The target is a DUF1659 domain-containing protein from Turicibacter: MQDIYDRKLSIYLTAGQDDEGKDIVKAKSFSNVRLDTTDEELSQFAEKYVALSSGTHTKSVVADYRML

The starting binder is an antibody Fv: VH: EVQLVQSGAEVKKPGSSVKVSCKASGGTLSNSVVSWVRQAPGQGLEWMGVIDLYDGNTNYAQKFQGRVTITADESTSTAYMELSSLRSEDTAVYYCARRHFFSPDNNSHYWGQGTLVTVSS VL: NFMLTQPHSVSESPGKTVTISCTRSSGSFEFYFEQWYQQRPGSAPTTVIYEDDLRQSGVPDRFSGSIDSSSNSASLTISGLKTEDEADYYCQSFNILTLYSVFGGGTKLTVL

The predicted pose of the binder on its target:
Amino acid sequence: MQDIYDRKLSIYLTAGQDDEGKDIVKAKSFSNVRLDTTDEELSQFAEKYVALSSGTHTKSVVADYRML
Amino acid sequence: EVQLVQSGAEVKKPGSSVKVSCKASGGTLSNSVVSWVRQAPGQGLEWMGVIDLYDGNTNYAQKFQGRVTITADESTSTAYMELSSLRSEDTAVYYCARRHFFSPDNNSHYWGQGTLVTVSS
Amino acid sequence: NFMLTQPHSVSESPGKTVTISCTRSSGSFEFYFEQWYQQRPGSAPTTVIYEDDLRQSGVPDRFSGSIDSSSNSASLTISGLKTEDEADYYCQSFNILTLYSVFGGGTKLTVL
Repeated sequence: MQDIYDRKLSIYLTAGQDDEGKDIVKAKSFSNVRLDTTDEELSQFAEKYVALSSGTHTKSVVADYRML
Repeated sequence: EVQLVQSGAEVKKPGSSVKVSCKASGGTLSNSVVSWVRQAPGQGLEWMGVIDLYDGNTNYAQKFQGRVTITADESTSTAYMELSSLRSEDTAVYYCARRHFFSPDNNSHYWGQGTLVTVSS
Repeated sequence: NFMLTQPHSVSESPGKTVTISCTRSSGSFEFYFEQWYQQRPGSAPTTVIYEDDLRQSGVPDRFSGSIDSSSNSASLTISGLKTEDEADYYCQSFNILTLYSVFGGGTKLTVL
């Protein structure tokens, strides 16, 4: 088991379209997520954020940072 | 542009109830958060409670628990706040505020114009 | 349960920069959004900063929000002060999951 020292949650949503009609995707990031937070808790948090957003959800990503 | 239009001023007697409405025009309340905030004369903003219009859940400040009820009717894009057992210290301007979390244009936060409720004997 | 403490008043000259603090009495800002509101006399509040550091549409970029976890505080910074910035400013801490929130006591900004 690697030593994870930091965790980041990023929620991706559309932010309208550019001049060429392509979707603009933006991320809302939450840094310093507690390392004992479960995947289920993170999913519930992301679901809440998306449910109360006016954009369209594309994906959510968890990044774990470890020491080498 | 979304506007929040609140019901008119009211004069109430102690012990009665008041129900203030907050109607969204030019938009919807769907998937938004509607908060109720009051301001007594010469005082700061005081949070009363909130309704989550995705799942219908509410949360109230402890001070108002048991006296406040926040509801919404999505078919009319109107939120309501009812405060019961009114006292003179409930005299205040009552505001509704609506928001989304993410908004593509950063234009999701709106406040109503306020509703003066005067409680006098 | 916690309180948010703001200075009662701050003042600064036109063209200068002011920072208004909002300090949380206990716990941390994790899973809270810190938000800032402006209120001119006789008017409803308007949103300046939401979700810690995002500006509401129409708010000039000389307004910015920030969080300092080490001091358990949020800050509103206004650069290039203008006389129209004279108003009351309120911070709010807003729980993202429960939607429960707390307001600070407000800060009167005077532009001298």

The site spans a target helix and neighboring strands and loops. The helix offers nonpolar surface at Phe45, Tyr49, Ala51 and Leu52, while Lys28, Arg34 and Lys48 supply positive charge. Numbering is sequential along each chain; binder residues are marked heavy or light, and unmarked residues belong to the target. All structures here are modelled, and every binding outcome is a prediction drawn from them, not a measurement.

The first candidate combines light F33L and L54D and is predicted to strengthen binding. Light Phe33 lies against Lys28, Phe30 and Tyr49, whereas the smaller leucine keeps only Phe30. Light Asp54 turns a glancing contact with Lys28 into a salt bridge, and light Asp53 also pairs with that lysine as light Glu51 gives up its own bridge. Better charge pairing plausibly outweighs the lost packing. This candidate becomes the parent sequence, which is replaced only when a later one improves on it.

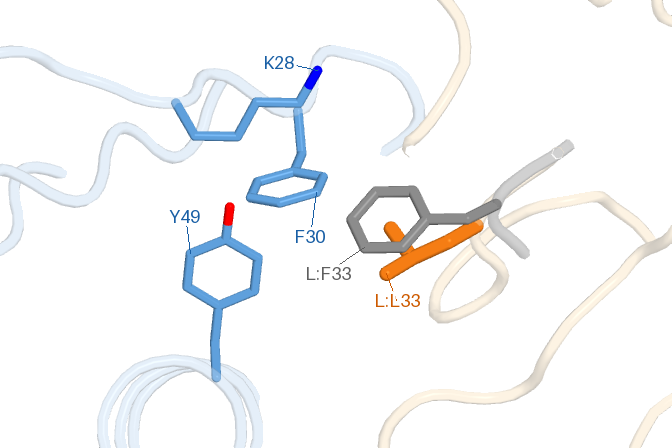
Light F33L beside target Lys28, Phe30 and Tyr49, with the old side chain gray, the new one orange and target residues blue. In every panel, a dashed line is a polar contact in that particular model; the description keeps to bonds found in a majority of the models.

With heavy S103N and light F31G, predicted affinity decreases. Heavy position 103 only grazes Ser54 with either side chain. Light Phe31, however, rests on Thr37 and Phe45, and glycine has no side chain to cover that surface. The missing ring is the likelier cause.

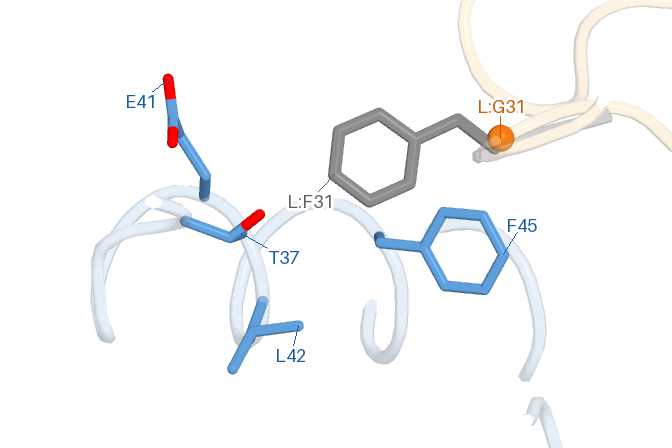
Light F31G near target Thr37, Glu41, Leu42 and Phe45.

Pairing light L33F with E51P comes out behind in the prediction. Light Glu51 hydrogen-bonds to Tyr49 and, through its backbone, to Lys28. Proline, which lacks both a carboxylate and a backbone NH, holds no lasting contact. The binder shifts, salt bridges to Lys28 and Arg34 disappear, and the restored phenylalanine scarcely reaches its former partners, suggesting that proline disturbs how CDR-L2 sits.

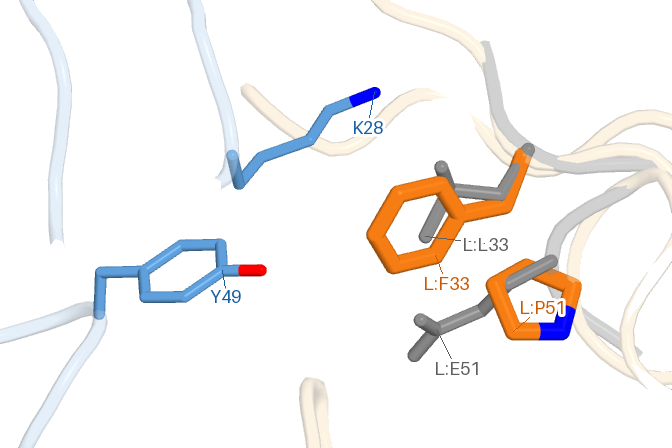
Light L33F and E51P with target Lys28 and Tyr49, the old binder superimposed on the new pose.

Heavy Y54F, F101V and P104M together are predicted to weaken binding. Heavy Phe54 adds Leu52 to its Ala51 contact, heavy Met104 reaches beyond Ala15 to Ile24 and Lys26, and heavy Val101 retains the contacts with Tyr49 and Leu52. Elsewhere, heavy Asp52 leaves Leu52 and heavy Phe102 loses its backbone hydrogen bond to Ser53. These mixed changes do not clearly explain the result, though valine may fill the space less well than phenylalanine.

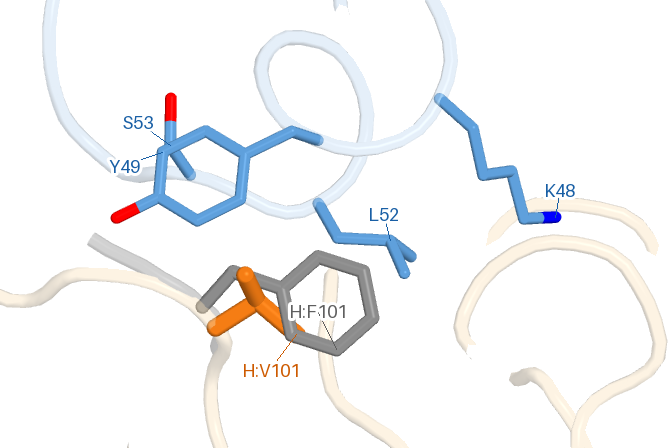
Heavy F101V among target Lys48, Tyr49, Leu52 and Ser53.

Heavy N31K with P104E leaves predicted affinity essentially unchanged. Heavy position 31 stays at the fringe, near Ala51 and Leu52, and glutamate lies against Ala15 as proline does. Neither new charge finds a partner, and neither substitution is kept.

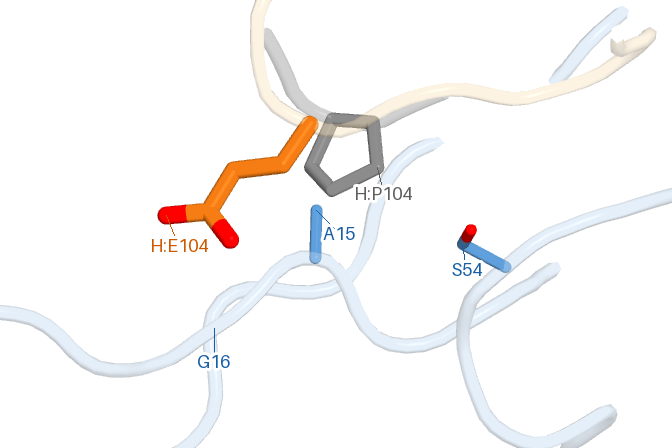
Heavy P104E beside target Ala15, Gly16 and Ser54.

The next candidate carries heavy R99H, heavy P104E and light I96L, and predicted affinity increases. Light Leu96 meets Phe45, Lys48 and Tyr49, as isoleucine does, while heavy Glu104 adds a hydrogen bond to the Gly16 backbone. Heavy position 99 has no stable contact before or after, but its neighbor, heavy His100, now hydrogen-bonds to Leu52 and Ser54 as heavy Phe102 loses its bonds to Ser53 and Ser54. CDR-H3 may be settling differently, although no single substitution can take the credit. All three enter the parent sequence.

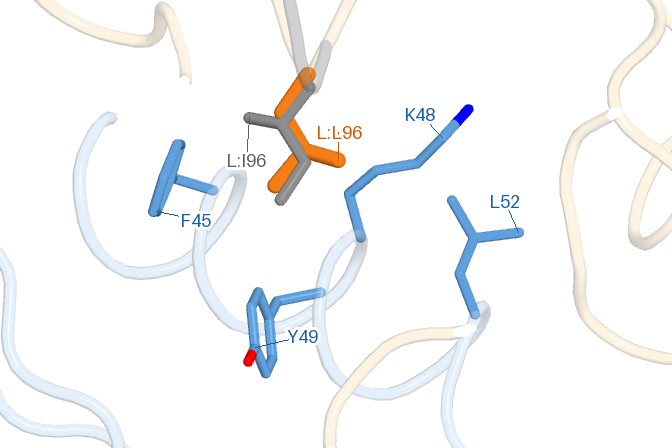
Light I96L against target Phe45, Lys48, Tyr49 and Leu52.

Light E30H and L96M come out about level in the prediction. Histidine preserves the glutamate's hydrogen bonds to Thr37 and the Arg34 backbone, so hydrogen bonding may matter more there than charge. Methionine keeps the leucine's helix contacts and also reaches Leu52. The pair appears tolerated but is not carried forward.

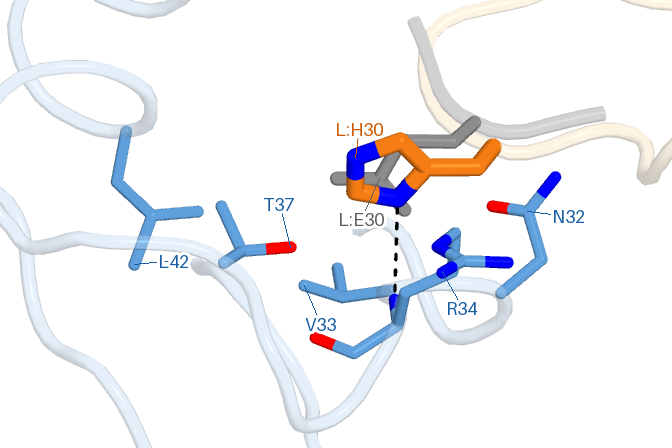
Light E30H near target Val33, Arg34 and Thr37.

Combining heavy F101Y with light L96E is predicted to weaken binding greatly. The candidate has no reliable modelled pose, so its contacts cannot be read. In the parent sequence, both positions press nonpolar side chains against the helix around Tyr49. Burying a carboxylate or an added hydroxyl there would probably cost favorable interactions with water.

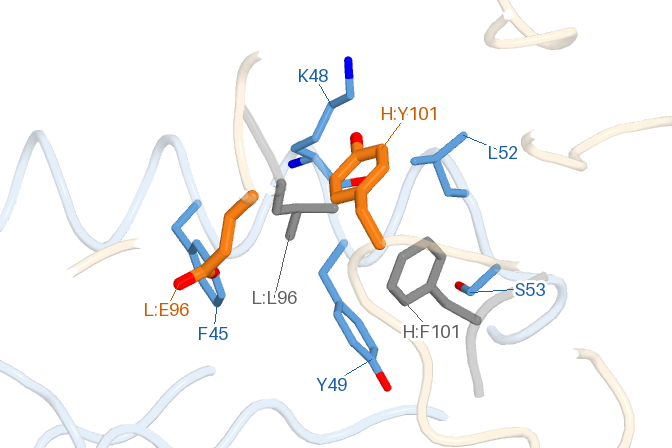
Heavy F101Y and light L96E overlaid on the earlier pose, with target Phe45, Lys48, Tyr49, Leu52 and Ser53.

Predicted affinity decreases sharply with heavy E104D, light D52K and light L96A. This binder also cannot be placed with confidence, leaving only the old contacts to reason from. Alanine would cover less of Phe45 and Tyr49 than leucine, aspartate might fall short of Gly16, and lysine puts positive charge into the acidic loop facing Lys28. Any of these could contribute.

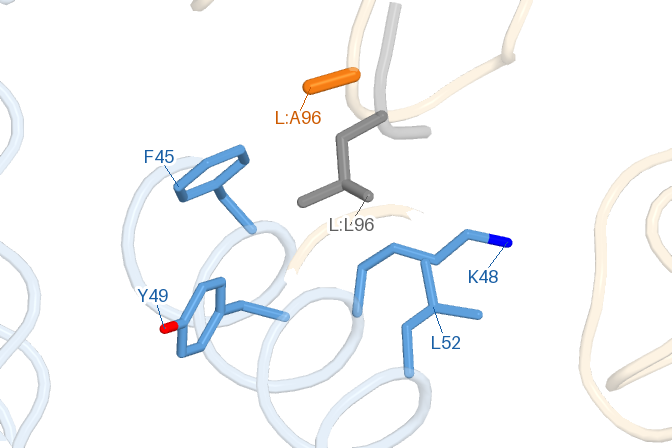
Light L96A with target Phe45, Lys48, Tyr49 and Leu52.

A candidate bearing heavy N31M and H100Y comes out behind in the prediction. Heavy His100 hydrogen-bonds to Leu52 and Ser54, whereas tyrosine makes no persistent contact, and heavy Met31 sits more loosely on Leu52 than asparagine does. The salt bridge from heavy Asp55 to Lys48 also goes, as does the backbone bond from heavy Phe101 to Leu52. The compact, polar histidine ring seems better suited to the end of this helix.

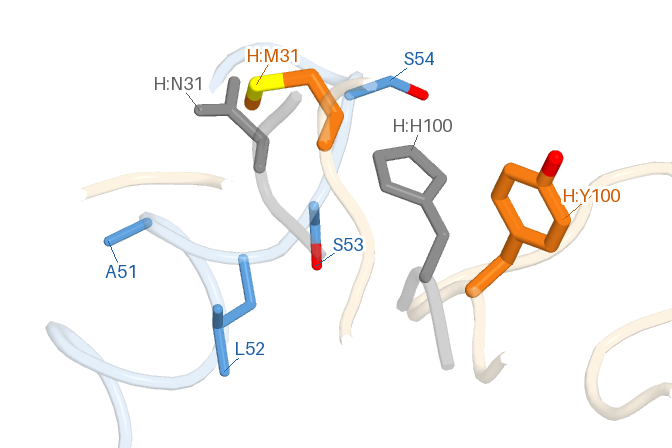
Heavy H100Y and N31M beside target Ala51, Leu52, Ser53 and Ser54.

Light E30V and E51M are predicted to weaken binding by a wide margin. Valine still touches Arg34 but cannot reproduce the hydrogen bonds to its backbone or to Thr37. Methionine keeps the backbone bond to Lys28 and still lies against Tyr49, but no longer hydrogen-bonds to the tyrosine. Nonpolar contact is apparently a poor replacement for these polar interactions.

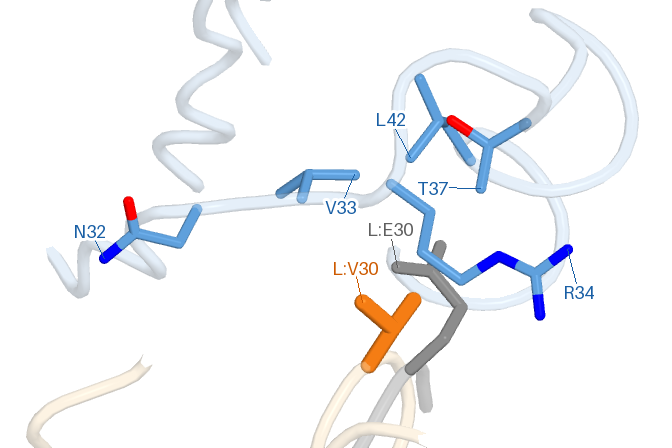
Light E30V near target Val33, Arg34 and Thr37.

Light F29S together with L96R falls far behind in the prediction, and no dependable pose emerges. In the parent sequence, light Phe29 only skims Asn32, while light Leu96 sits against Phe45, Lys48 and Tyr49. Arginine would bring bulk and positive charge to a largely nonpolar patch beside a lysine, though losing the phenylalanine could also unsettle CDR-L1.

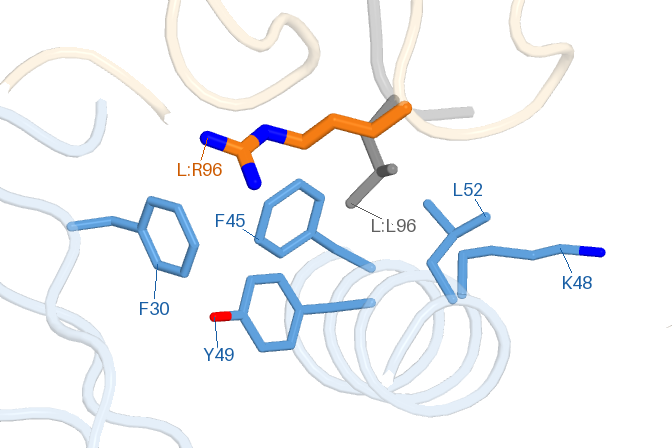
Light L96R among target Phe30, Phe45, Lys48, Tyr49 and Leu52.

When light Y32V, D52K and D54S are combined, predicted affinity decreases steeply. Light positions 32 and 52 have only marginal contacts to lose, around Asn32, but light Ser54 trades the salt bridge with Lys28 for a hydrogen bond. Bonds to Gly16 and Thr37 vanish elsewhere. Removing acids and adding a base probably makes CDR-L2 a poorer partner for Lys28.

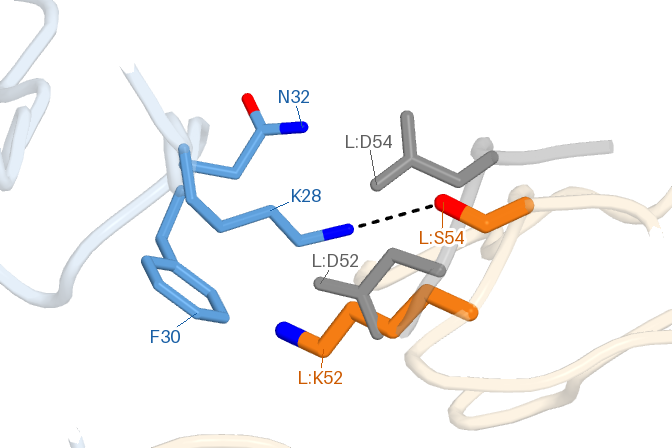
Light D52K and D54S with target Lys28, Phe30 and Asn32.

Heavy N31M, H100V and E104M are predicted to weaken binding. Valine loses the histidine's hydrogen bonds to Leu52 and Ser54, and heavy Met104 keeps Ala15 but not the bond to Gly16. Heavy Met31 only brushes the helix, and heavy Asp55 parts from Lys48. The result again suggests a role for heavy His100, although both of its replacements come with heavy N31M.

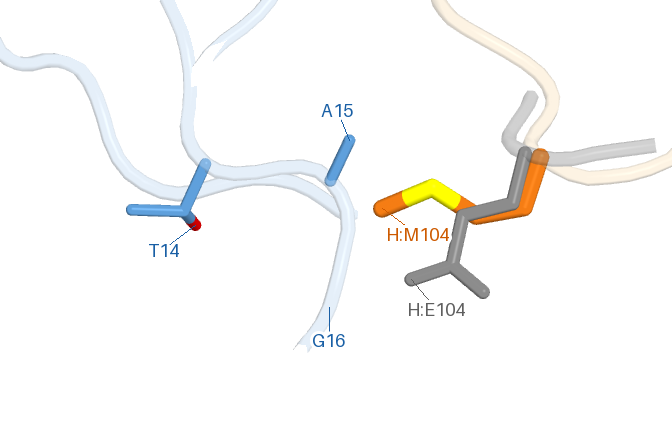
Heavy E104M beside target Thr14, Ala15 and Gly16.

Heavy V33L with S103N comes out ahead in the prediction. Leucine contacts Leu52 as valine does, perhaps more snugly given its longer reach. Heavy Asn103 just grazes Ser54, where serine has no steady contact, and the adjacent heavy Phe102 regains its backbone hydrogen bonds to Ser53 and Ser54. Either substitution may be responsible, and both join the parent sequence.

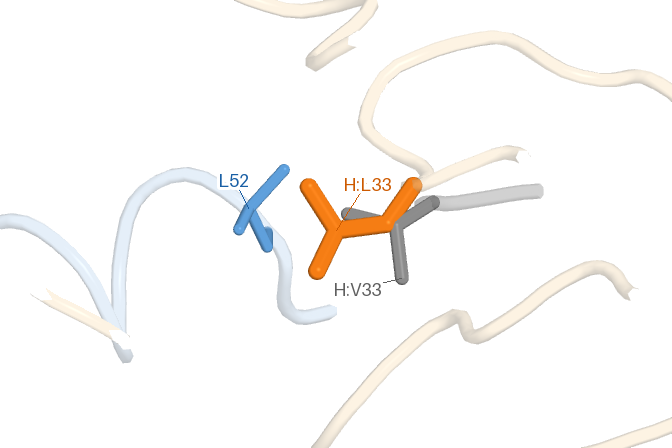
Heavy V33L against target Leu52.

With heavy L33S and light F31K, predicted affinity decreases. Serine hardly reaches Leu52, and lysine keeps only a faint contact with Phe45 where phenylalanine covers Thr37, Glu41 and Phe45. Heavy Asp55 loses its salt bridge, and light Glu30 its bond to the Arg34 backbone. New contacts from heavy Asn31 and light Leu97 apparently do not compensate, and the parent sequence stands.

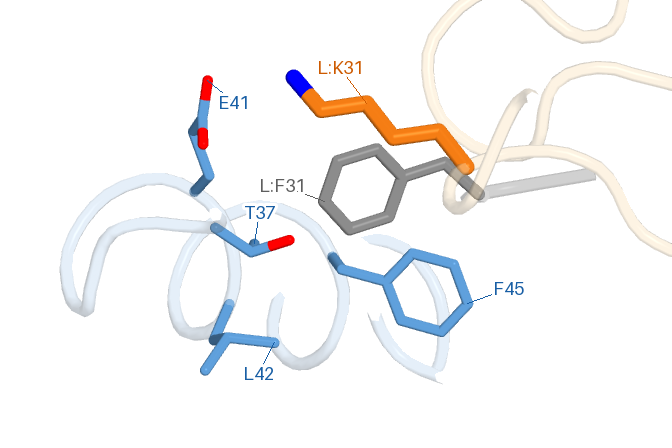
Light F31K near target Thr37, Glu41, Leu42 and Phe45.

The best design overall carries heavy V33L, R99H, S103N and P104E with light F33L, L54D and I96L. Its interface is modelled with confidence, and its predicted binding is far stronger than that of the starting Fv.

Its sequence is: VH: EVQLVQSGAEVKKPGSSVKVSCKASGGTLSNSLVSWVRQAPGQGLEWMGVIDLYDGNTNYAQKFQGRVTITADESTSTAYMELSSLRSEDTAVYYCARHHFFNEDNNSHYWGQGTLVTVSS VL: NFMLTQPHSVSESPGKTVTISCTRSSGSFEFYLEQWYQQRPGSAPTTVIYEDDDRQSGVPDRFSGSIDSSSNSASLTISGLKTEDEADYYCQSFNLLTLYSVFGGGTKLTVL

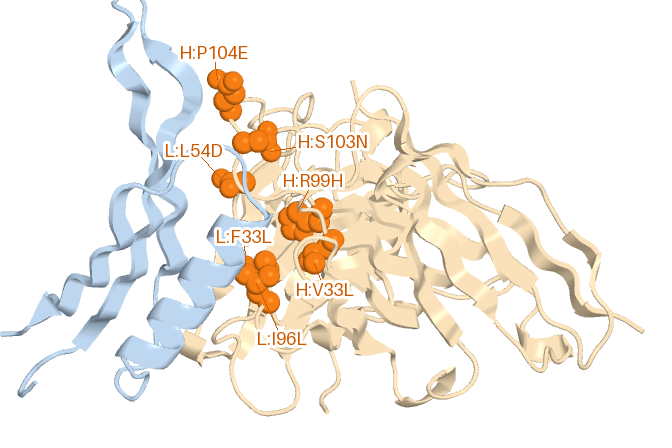
The whole final complex, with the target pale blue, the binder pale orange and side chains that differ from the start as orange spheres.

Against this target, the predictions favor nonpolar cover for the helix: leucine at heavy 33 on Leu52, phenylalanine at heavy 101 on Tyr49 and Leu52, phenylalanine at light 31 on Phe45, and leucine or methionine at light 96. Heavy Phe102 and light Leu33 extend that cover onto the strands.

Around this core, they favor matched polar groups. Aspartates at light 53 and 54 pair with Lys28, and those at heavy 52 and 55 with Lys48. Light Glu51 bonds to Tyr49, glutamate or histidine at light 30 to Arg34 and Thr37, and heavy His100 and the adjoining backbone to the stretch from Leu52 to Ser54.

Because the substitutions come in groups, each preference remains an inference. The predictions argue against charged or very small residues at light 96, loss of the ring at light 31, added positive charge or proline in CDR-L2, and replacements that give up the hydrogen bonds at light 30, light 51 or heavy 100.